# Reading mutations in a nanobody against Rpo11

The starting design is a 113-residue nanobody modelled against a helix and nearby loops of DNA-directed RNA polymerase subunit Rpo11. All structures and binding outcomes here are predictions, with no measurements behind them.

Target sequence: MQRERTNETSLRVVSKEKDSIIVEMINYDNTLLRTLVEEILKDDQVIEARYYIKHPIIDNPQIYVKVKSGKPQAAIKRSIRKLSKLYEDLGAQVEKEIEKYRSNHIIKTTE

Starting nanobody: EVQLVESGGGVVQPGGSLRLSCVASRIDYRLDIMAWYRQTPGNQRDWLATILYDGDTDYADSVKGRFTVSRDNAKNTVYLQMNSLRPEDTALYYCRDKMHDYWGQGTLVTVSS

A model of the two together, with the target as the first chain:
């Protein structure tokens, strides 16, 4: 039996220790969560990060993060910022390349 | 290519204070996620503090309450205020750009009587 859900994405802290945190990810796409965990694992203060579902049919996925130093939630925030910047940079590159194409296409079509 | 440049190191007596600064070598490079580390001879670099673009901070237990990381985004500069300095704080201090993993060459802090 599935839990009733809204369409709204949200995040809930399930548990928090000095060096670890578990967050529940409500209505997030699994691909986004996997990408986030992979980014968290790149952080040199992170010992362990994993995507976890206790009961796949009825529970939301959870992300577990353990750090060797600093706060685990800070590691999550840094990783999210890095992903955000990657997508911002990609968007800027798309705009740049579309303008370059338009300039070349306009020149060719006005003849 | 970005080089980070630390400044403000020097010799200070125990109990004293120093403020370190970190800037980028290129004026068009905006500092984002920045961290401070220190290194003593023969040891790995130890993480001290991190500051995010929005000013949120995180500290190692060994310096919490004595060191404060801050930033001035108008000047594109990150600082480490070090108070109540102890001889064991003697080290080479580095800033690090965690967005692209750039490092500075370090500034020496010596705490001795």
């Amino acid at each position: 039996m599935q839990r009733e859900r809204t369409n709204e994405t949200s995040l809930r802290v399930v548990s928090k220790e000095k060096d670890s945190i578990i967050v529940e990810m409500i209505n997030y796409d699994n691909t986004l969560l996997r990408t986030l965990v992979e980014e968290i694992l790149k952080d040199d203060q992170v010992i362990e990060a994993r995507y976890y579902i206790k009961h796949p049919i009825i529970d939301n996925p959870q992300i577990y993060v353990k750090v060797k130093s600093g706060k685990p939630q800070a590691a999550i925030k840094r990783s999210i910022r890095k992903l955000s910047k990657l997508y911002e940079d990609l968007g800027a590159q798309v705009e740049k390349e579309i303008e370059k194409y338009r300039s070349n296409h306009i020149i060719k079509t006005t003849e | 290519e970005v080089q980070l440049v630390e400044s403000g190191g020097g010799v200070v007596q125990p109990g004293g204070s120093l403020r370190l600064s970190c800037v980028a070598s290129r004026i068009d490079y905006r500092l984002d996620i920045m961290a401070w580390y220190r290194q003593t001879p023969g040891n790995q670099r130890d993480w001290l503090a991190t500051i995010l673009y929005d000013g949120d901070t995180d500290y190692a237990d060994s310096v919490k309450g004595r060191f404060t990381v801050s930033r001035d985004n108008a000047k594109n500069t990150v600082y480490l205020q070090m108070n109540s300095l102890r001889p064991e704080d003697t080290a080479l201090y580095y800033c690090r750009d965690k967005m692209h993993d750039y490092w500075g060459q370090g500034t020496l802090v010596t705490v001795s009587s």

Numbering is sequential along each chain, not by an antibody scheme. The binder's I33, L52, Y53 and M99 rest on a basic stretch of the target: K77, R78, R81, K82 and K85. Binder D32, D56 and D61 form salt bridges with target R81, K77 and K18, respectively. Binder R96 and K98 pair with an acidic patch around target D44, while framework W47 lies against target Q45, S69 and G70.

Each mutant is made from the template, the best design so far, and compared with it.

## 1. L52->Y and D58->T

What do L52->Y and D58->T do in CDR2?

The calculation strongly disfavors them and finds no reliable pose. In the template, L52 rests against target K77 and R78, while D58 meets target G70, K71 and A74 and hydrogen-bonds to the K71 backbone. Tyrosine may be too bulky, or threonine may miss that bond.

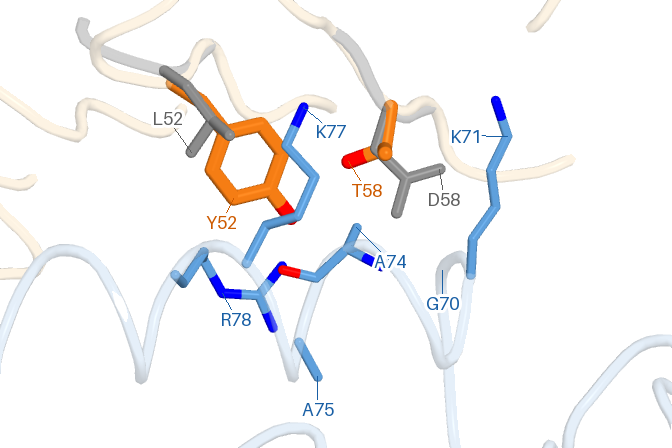
L52->Y and D58->T are overlaid on the template's pose near target K71, A74, K77 and R78, with old side chains gray, new ones orange and target residues blue. Only one of the repeated predictions is pictured each time, with dashes for its possible hydrogen bonds; the text follows the consensus of the predictions, so the two can differ.

## 2. D32->V and K98->R

How does D32->V in CDR1 fare with K98->R in CDR3?

Predicted binding is far worse, and the mutant cannot be placed confidently. Valine cannot reproduce the salt bridge from D32 to target R81. Arginine keeps the charge that pairs K98 with target D43 and D44, but that charge also sits near target R78. Either mutation could be responsible.

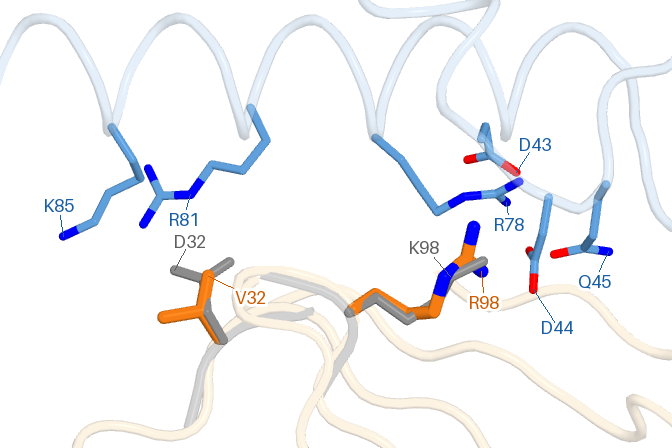
D32->V and K98->R are overlaid near target D43, D44, R78 and R81.

## 3. R30->D and I33->L

What follows from R30->D and I33->L in CDR1?

This mutant is predicted to bind better and becomes the template. R30 has no stable partner, whereas D30 forms a salt bridge with target K85. Position 33 keeps target R78 and trades R81 for K82. Elsewhere, binder Y37 gains a hydrogen bond to target D44, and binder M99 reaches R81. An acid plausibly suits this basic surface, though neither mutation is tested alone.

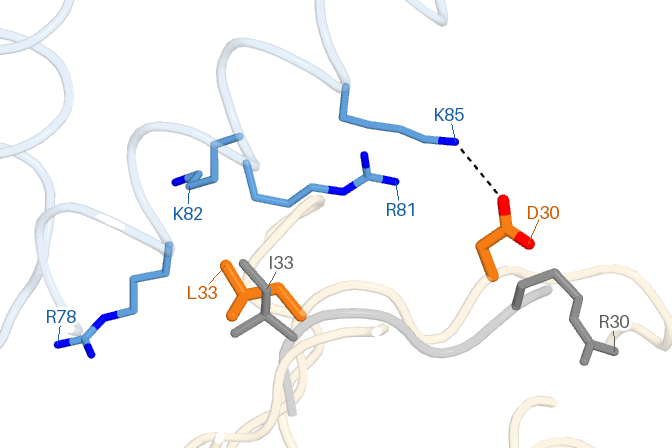
R30->D and I33->L appear beside target R78, R81, K82 and K85.

## 4. D30->V and D56->F

What happens when D30->V and D56->F replace acids with hydrophobic groups?

Binding is predicted to weaken greatly, with no dependable pose. The template's D30 and D56 pair with target K85 and K77. Neither replacement can balance a lysine's charge, which may explain the loss.

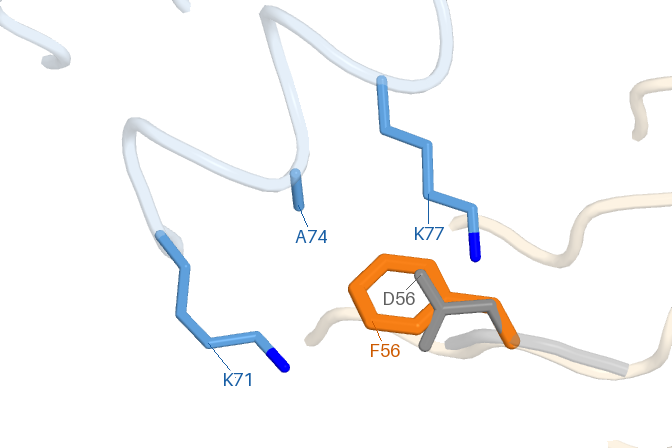
D56->F is overlaid near target K71, A74 and K77.

## 5. L33->W and L52->Q

How does the interface respond to L33->W and L52->Q?

The pair is heavily disfavored by the calculation, leaving the pose uncertain. In the template, L33 lies against target R78 and K82, and L52 against K77 and R78. Leucine suits the hydrocarbon stems of these residues; tryptophan may crowd them, and glutamine may be too polar.

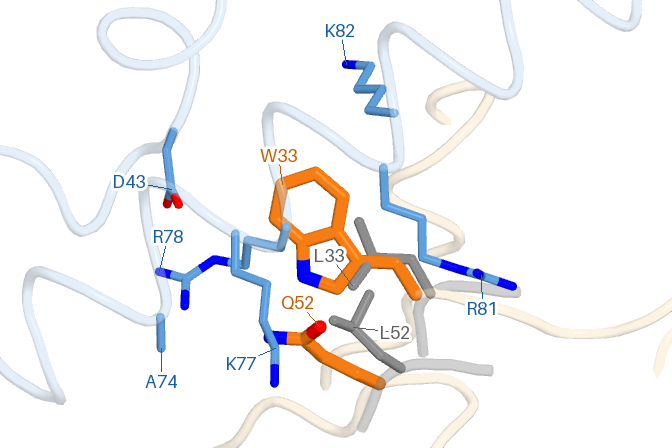
L33->W and L52->Q appear with target K77, R78, R81 and K82.

## 6. L33->N and Y59->R

Where do L33->N and Y59->R leave the design?

It is predicted to bind much worse, and no trustworthy pose emerges. Asparagine probably covers target R78 and K82 less well than leucine. Y59 only grazes target G70, but arginine there adds positive charge facing an already basic site.

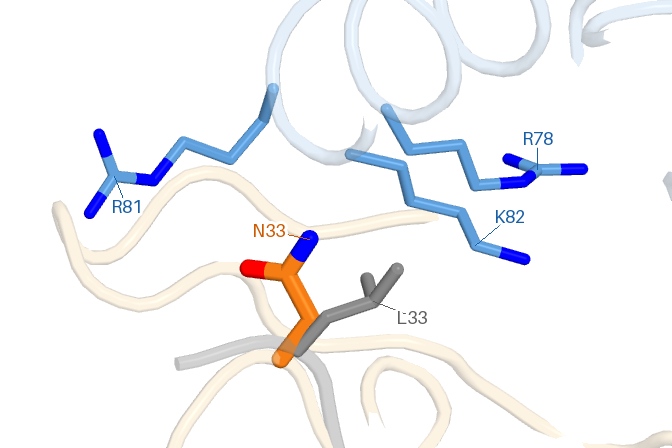
L33->N is overlaid near target R78, R81 and K82.

## 7. T50->V and D56->Q

What is the effect of T50->V with D56->Q?

Together they are predicted to weaken binding sharply, with no reliable placement. T50 only brushes target R78, whereas D56 forms a salt bridge with target K77. Losing that charge is a plausible cause, although the threonine hydroxyl could also matter.

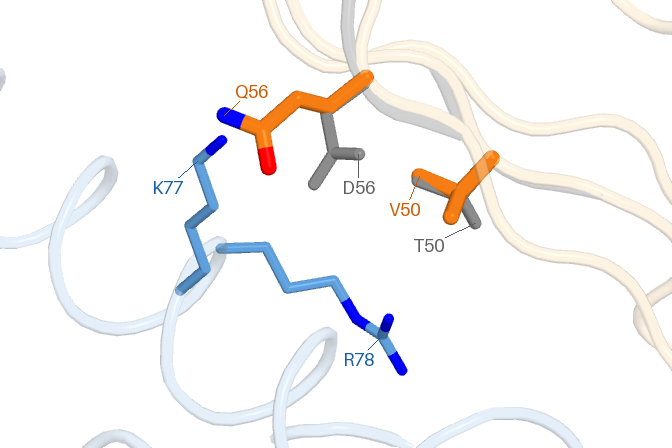
T50->V and D56->Q are overlaid near target K77 and R78.

## 8. D30->A and Y59->D

What if D30->A removes one acid and Y59->D adds another?

Predicted binding is about the same, and the template stays. A30 gives up the salt bridge to target K85, and D59 grazes target G70 as tyrosine does. Either that bridge is dispensable or the new acid compensates.

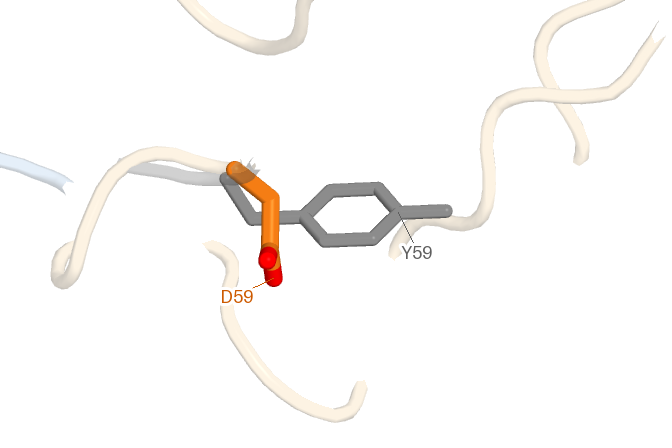
Y59->D is shown with no target residue close enough to draw.

## 9. Y59->E and K98->S

How does the mutant with Y59->E and K98->S compare?

The calculation favors it, making it the new template. Position 98 loses its salt bridges to target D43 and D44 but no longer holds a positive charge beside target R78, and it gains a backbone hydrogen bond to target K82. E59 still only skims target G70, while binder D61 gains contact with target S69 and a hydrogen bond to the G70 backbone. Relief of repulsion may outweigh the lost bridges, though E59 could contribute.

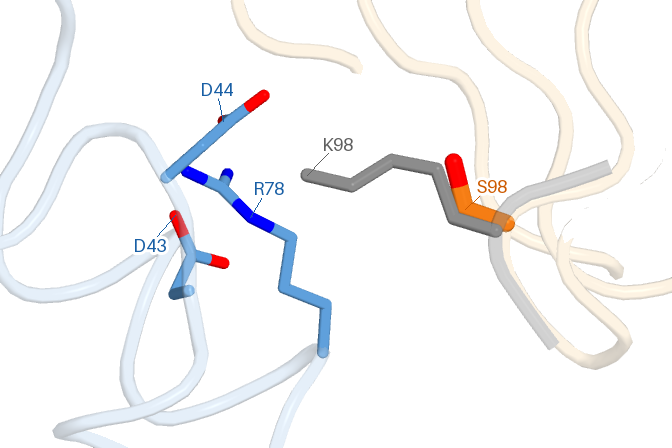
K98->S appears with target D43, D44 and R78.

## 10. D54->G and D56->G

What comes of D54->G and D56->G?

Much weaker binding is predicted, without a convincing pose. Both aspartates form salt bridges with target K77 in the template. Glycines remove that pairing and may also loosen CDR2.

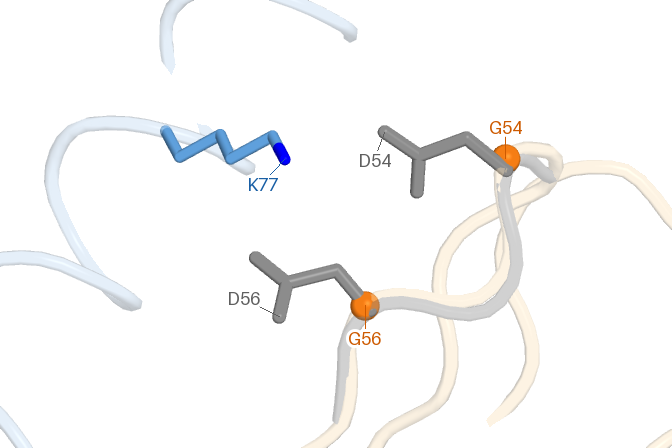
D54->G and D56->G are overlaid near target K77.

## 11. T50->S and M99->E

How do T50->S and M99->E affect binding?

They are predicted to weaken it. S50 brushes target R78 just as threonine does. M99 lies across target R81, K82 and K85, but E99 keeps only K85 and approaches the like charge of target D89. Lost packing and repulsion are both plausible costs.

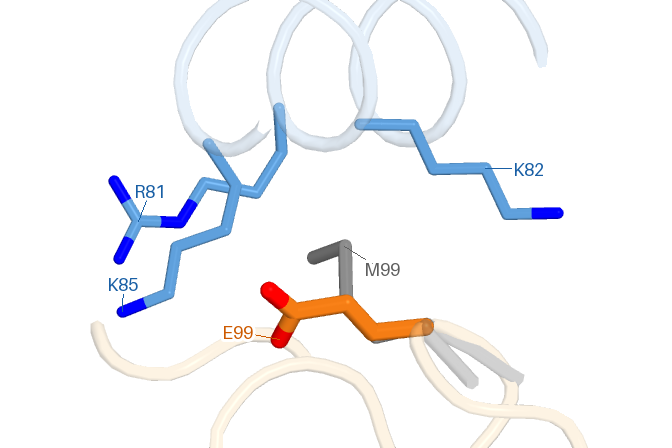
M99->E appears beside target R81, K82 and K85.

## 12. E59->Q and M99->E

What if M99->E comes with E59->Q instead?

This combination is strongly disfavored by the calculation. E99 now forms a salt bridge with target R81 and still touches K85, but loses K82. Q59 remains at the fringe of target G70. Binder D56 also stops packing against target K77, and binder S98 loses its hydrogen bond. A new salt bridge apparently does not make up for methionine's broad contact.

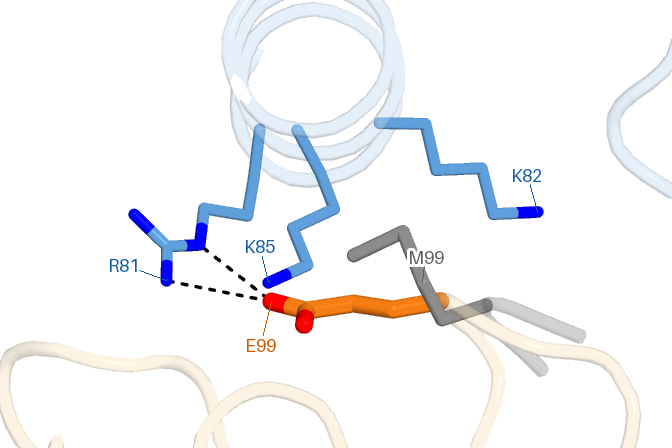
M99->E is drawn with target R81, K82 and K85.

## 13. D28->G and L33->I

What results from D28->G together with the reversion L33->I?

The prediction is essentially unchanged, so the template is kept. Position 28 has no stable target contact either way. I33 retains target R78 and K82 and adds R81, while binder D56 loses its packing against target K77. Both aliphatic side chains seem acceptable at 33.

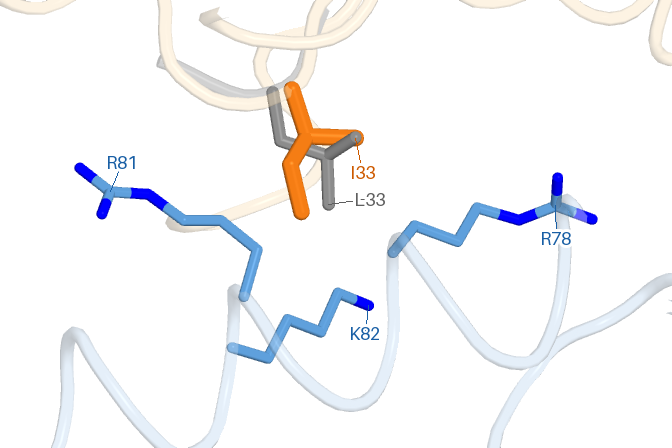
L33->I appears with target R78, R81 and K82.

## 14. T50->S and E59->Q

How do T50->S and E59->Q behave together?

Predicted binding holds about level, and the template remains. Both positions keep their glancing contacts, with target R78 and G70 respectively. Binder D56's packing and S98's hydrogen bond disappear, so neither looks essential. This result points to M99->E as the main liability in mutants 11 and 12, though the contacts do not clearly explain why those losses differ in size.

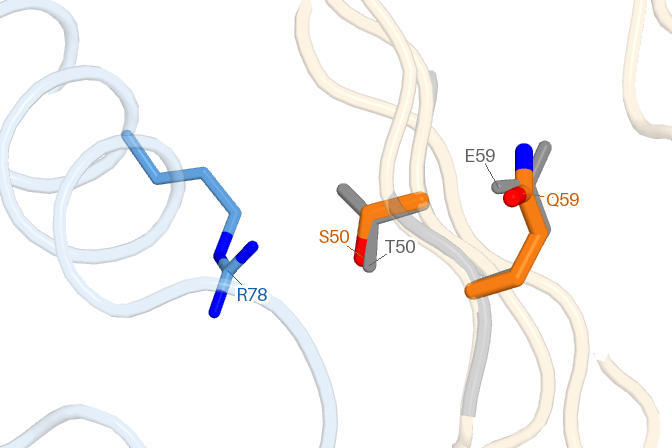
T50->S and E59->Q are shown with target R78.

## 15. Y53->L and D56->N

What do Y53->L and D56->N change?

The mutant is predicted to bind far worse, and its pose shifts. L53 loses tyrosine's contact with target R81, and N56 scarcely reaches target K77, aspartate's salt-bridge partner. Binder L52, D61 and S98 also lose contacts with target R78, S69 and K82, respectively. The ring, the charge or both may hold CDR2 in place.

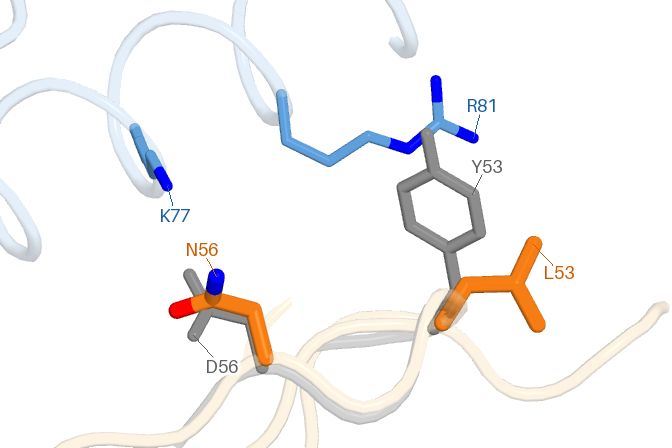
Y53->L and D56->N appear with target K77 and R81.

## 16. L52->N and S98->A

How does L52->N fare alongside S98->A?

The calculation disfavors the pair by a wide margin. L52 spans target K77, R78 and R81, whereas N52 keeps only R81. A98 merely grazes target K82, without the hydrogen bond. Binder D54 loses its salt bridge to K77, and binder D56 and D61 lose packing against K77 and S69. Leucine plausibly seats the surrounding loop, although its effect is not isolated.

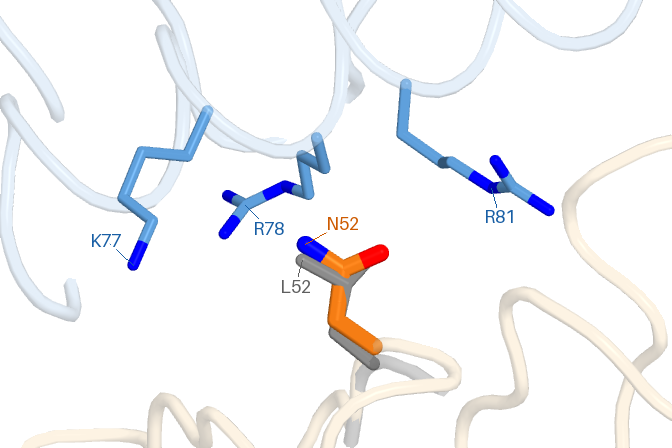
L52->N appears beside target K77, R78 and R81.

## What this target wants from a binder

The best design is mutant 9, which carries R30->D, I33->L, Y59->E and K98->S. It is predicted to bind better than the start, with moderate confidence in its modelled interface.

Final nanobody: EVQLVESGGGVVQPGGSLRLSCVASRIDYDLDLMAWYRQTPGNQRDWLATILYDGDTDEADSVKGRFTVSRDNAKNTVYLQMNSLRPEDTALYYCRDSMHDYWGQGTLVTVSS

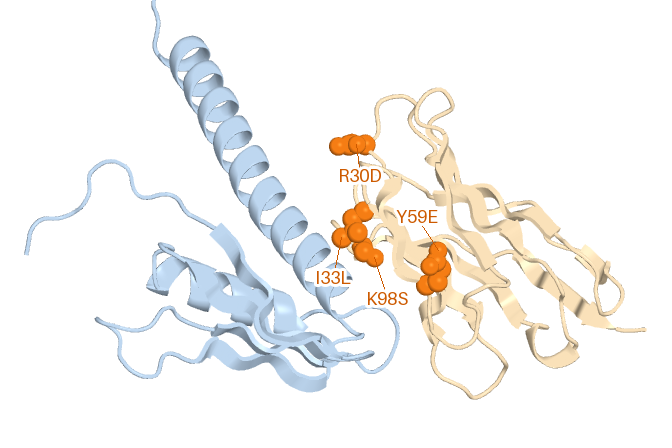
The whole complex shows the target in pale blue and the binder in pale orange, with side chains that differ from the start as orange spheres.

The predictions favor a binder that covers the stems of the target's lysines and arginines with hydrophobic groups and meets their tips with acids. On the binder, that means leucine or isoleucine at 33, leucine at 52, tyrosine at 53 and methionine at 99. Around these, aspartates at 32, 54, 56 and 58 pair with target R81, K77 and R78. Binder Y37, W47, D61 and R96 contact the neighboring loops but are never varied.

A small neutral serine appears to suit position 98, while 28, 30, 50 and 59 each tolerate some change. Because mutations come in pairs, these preferences are inferences. The predictions argue against removing the acids that face target K77, placing bulky aromatic or polar side chains at 33 or 52, and putting glutamate at 99, even on so basic a surface.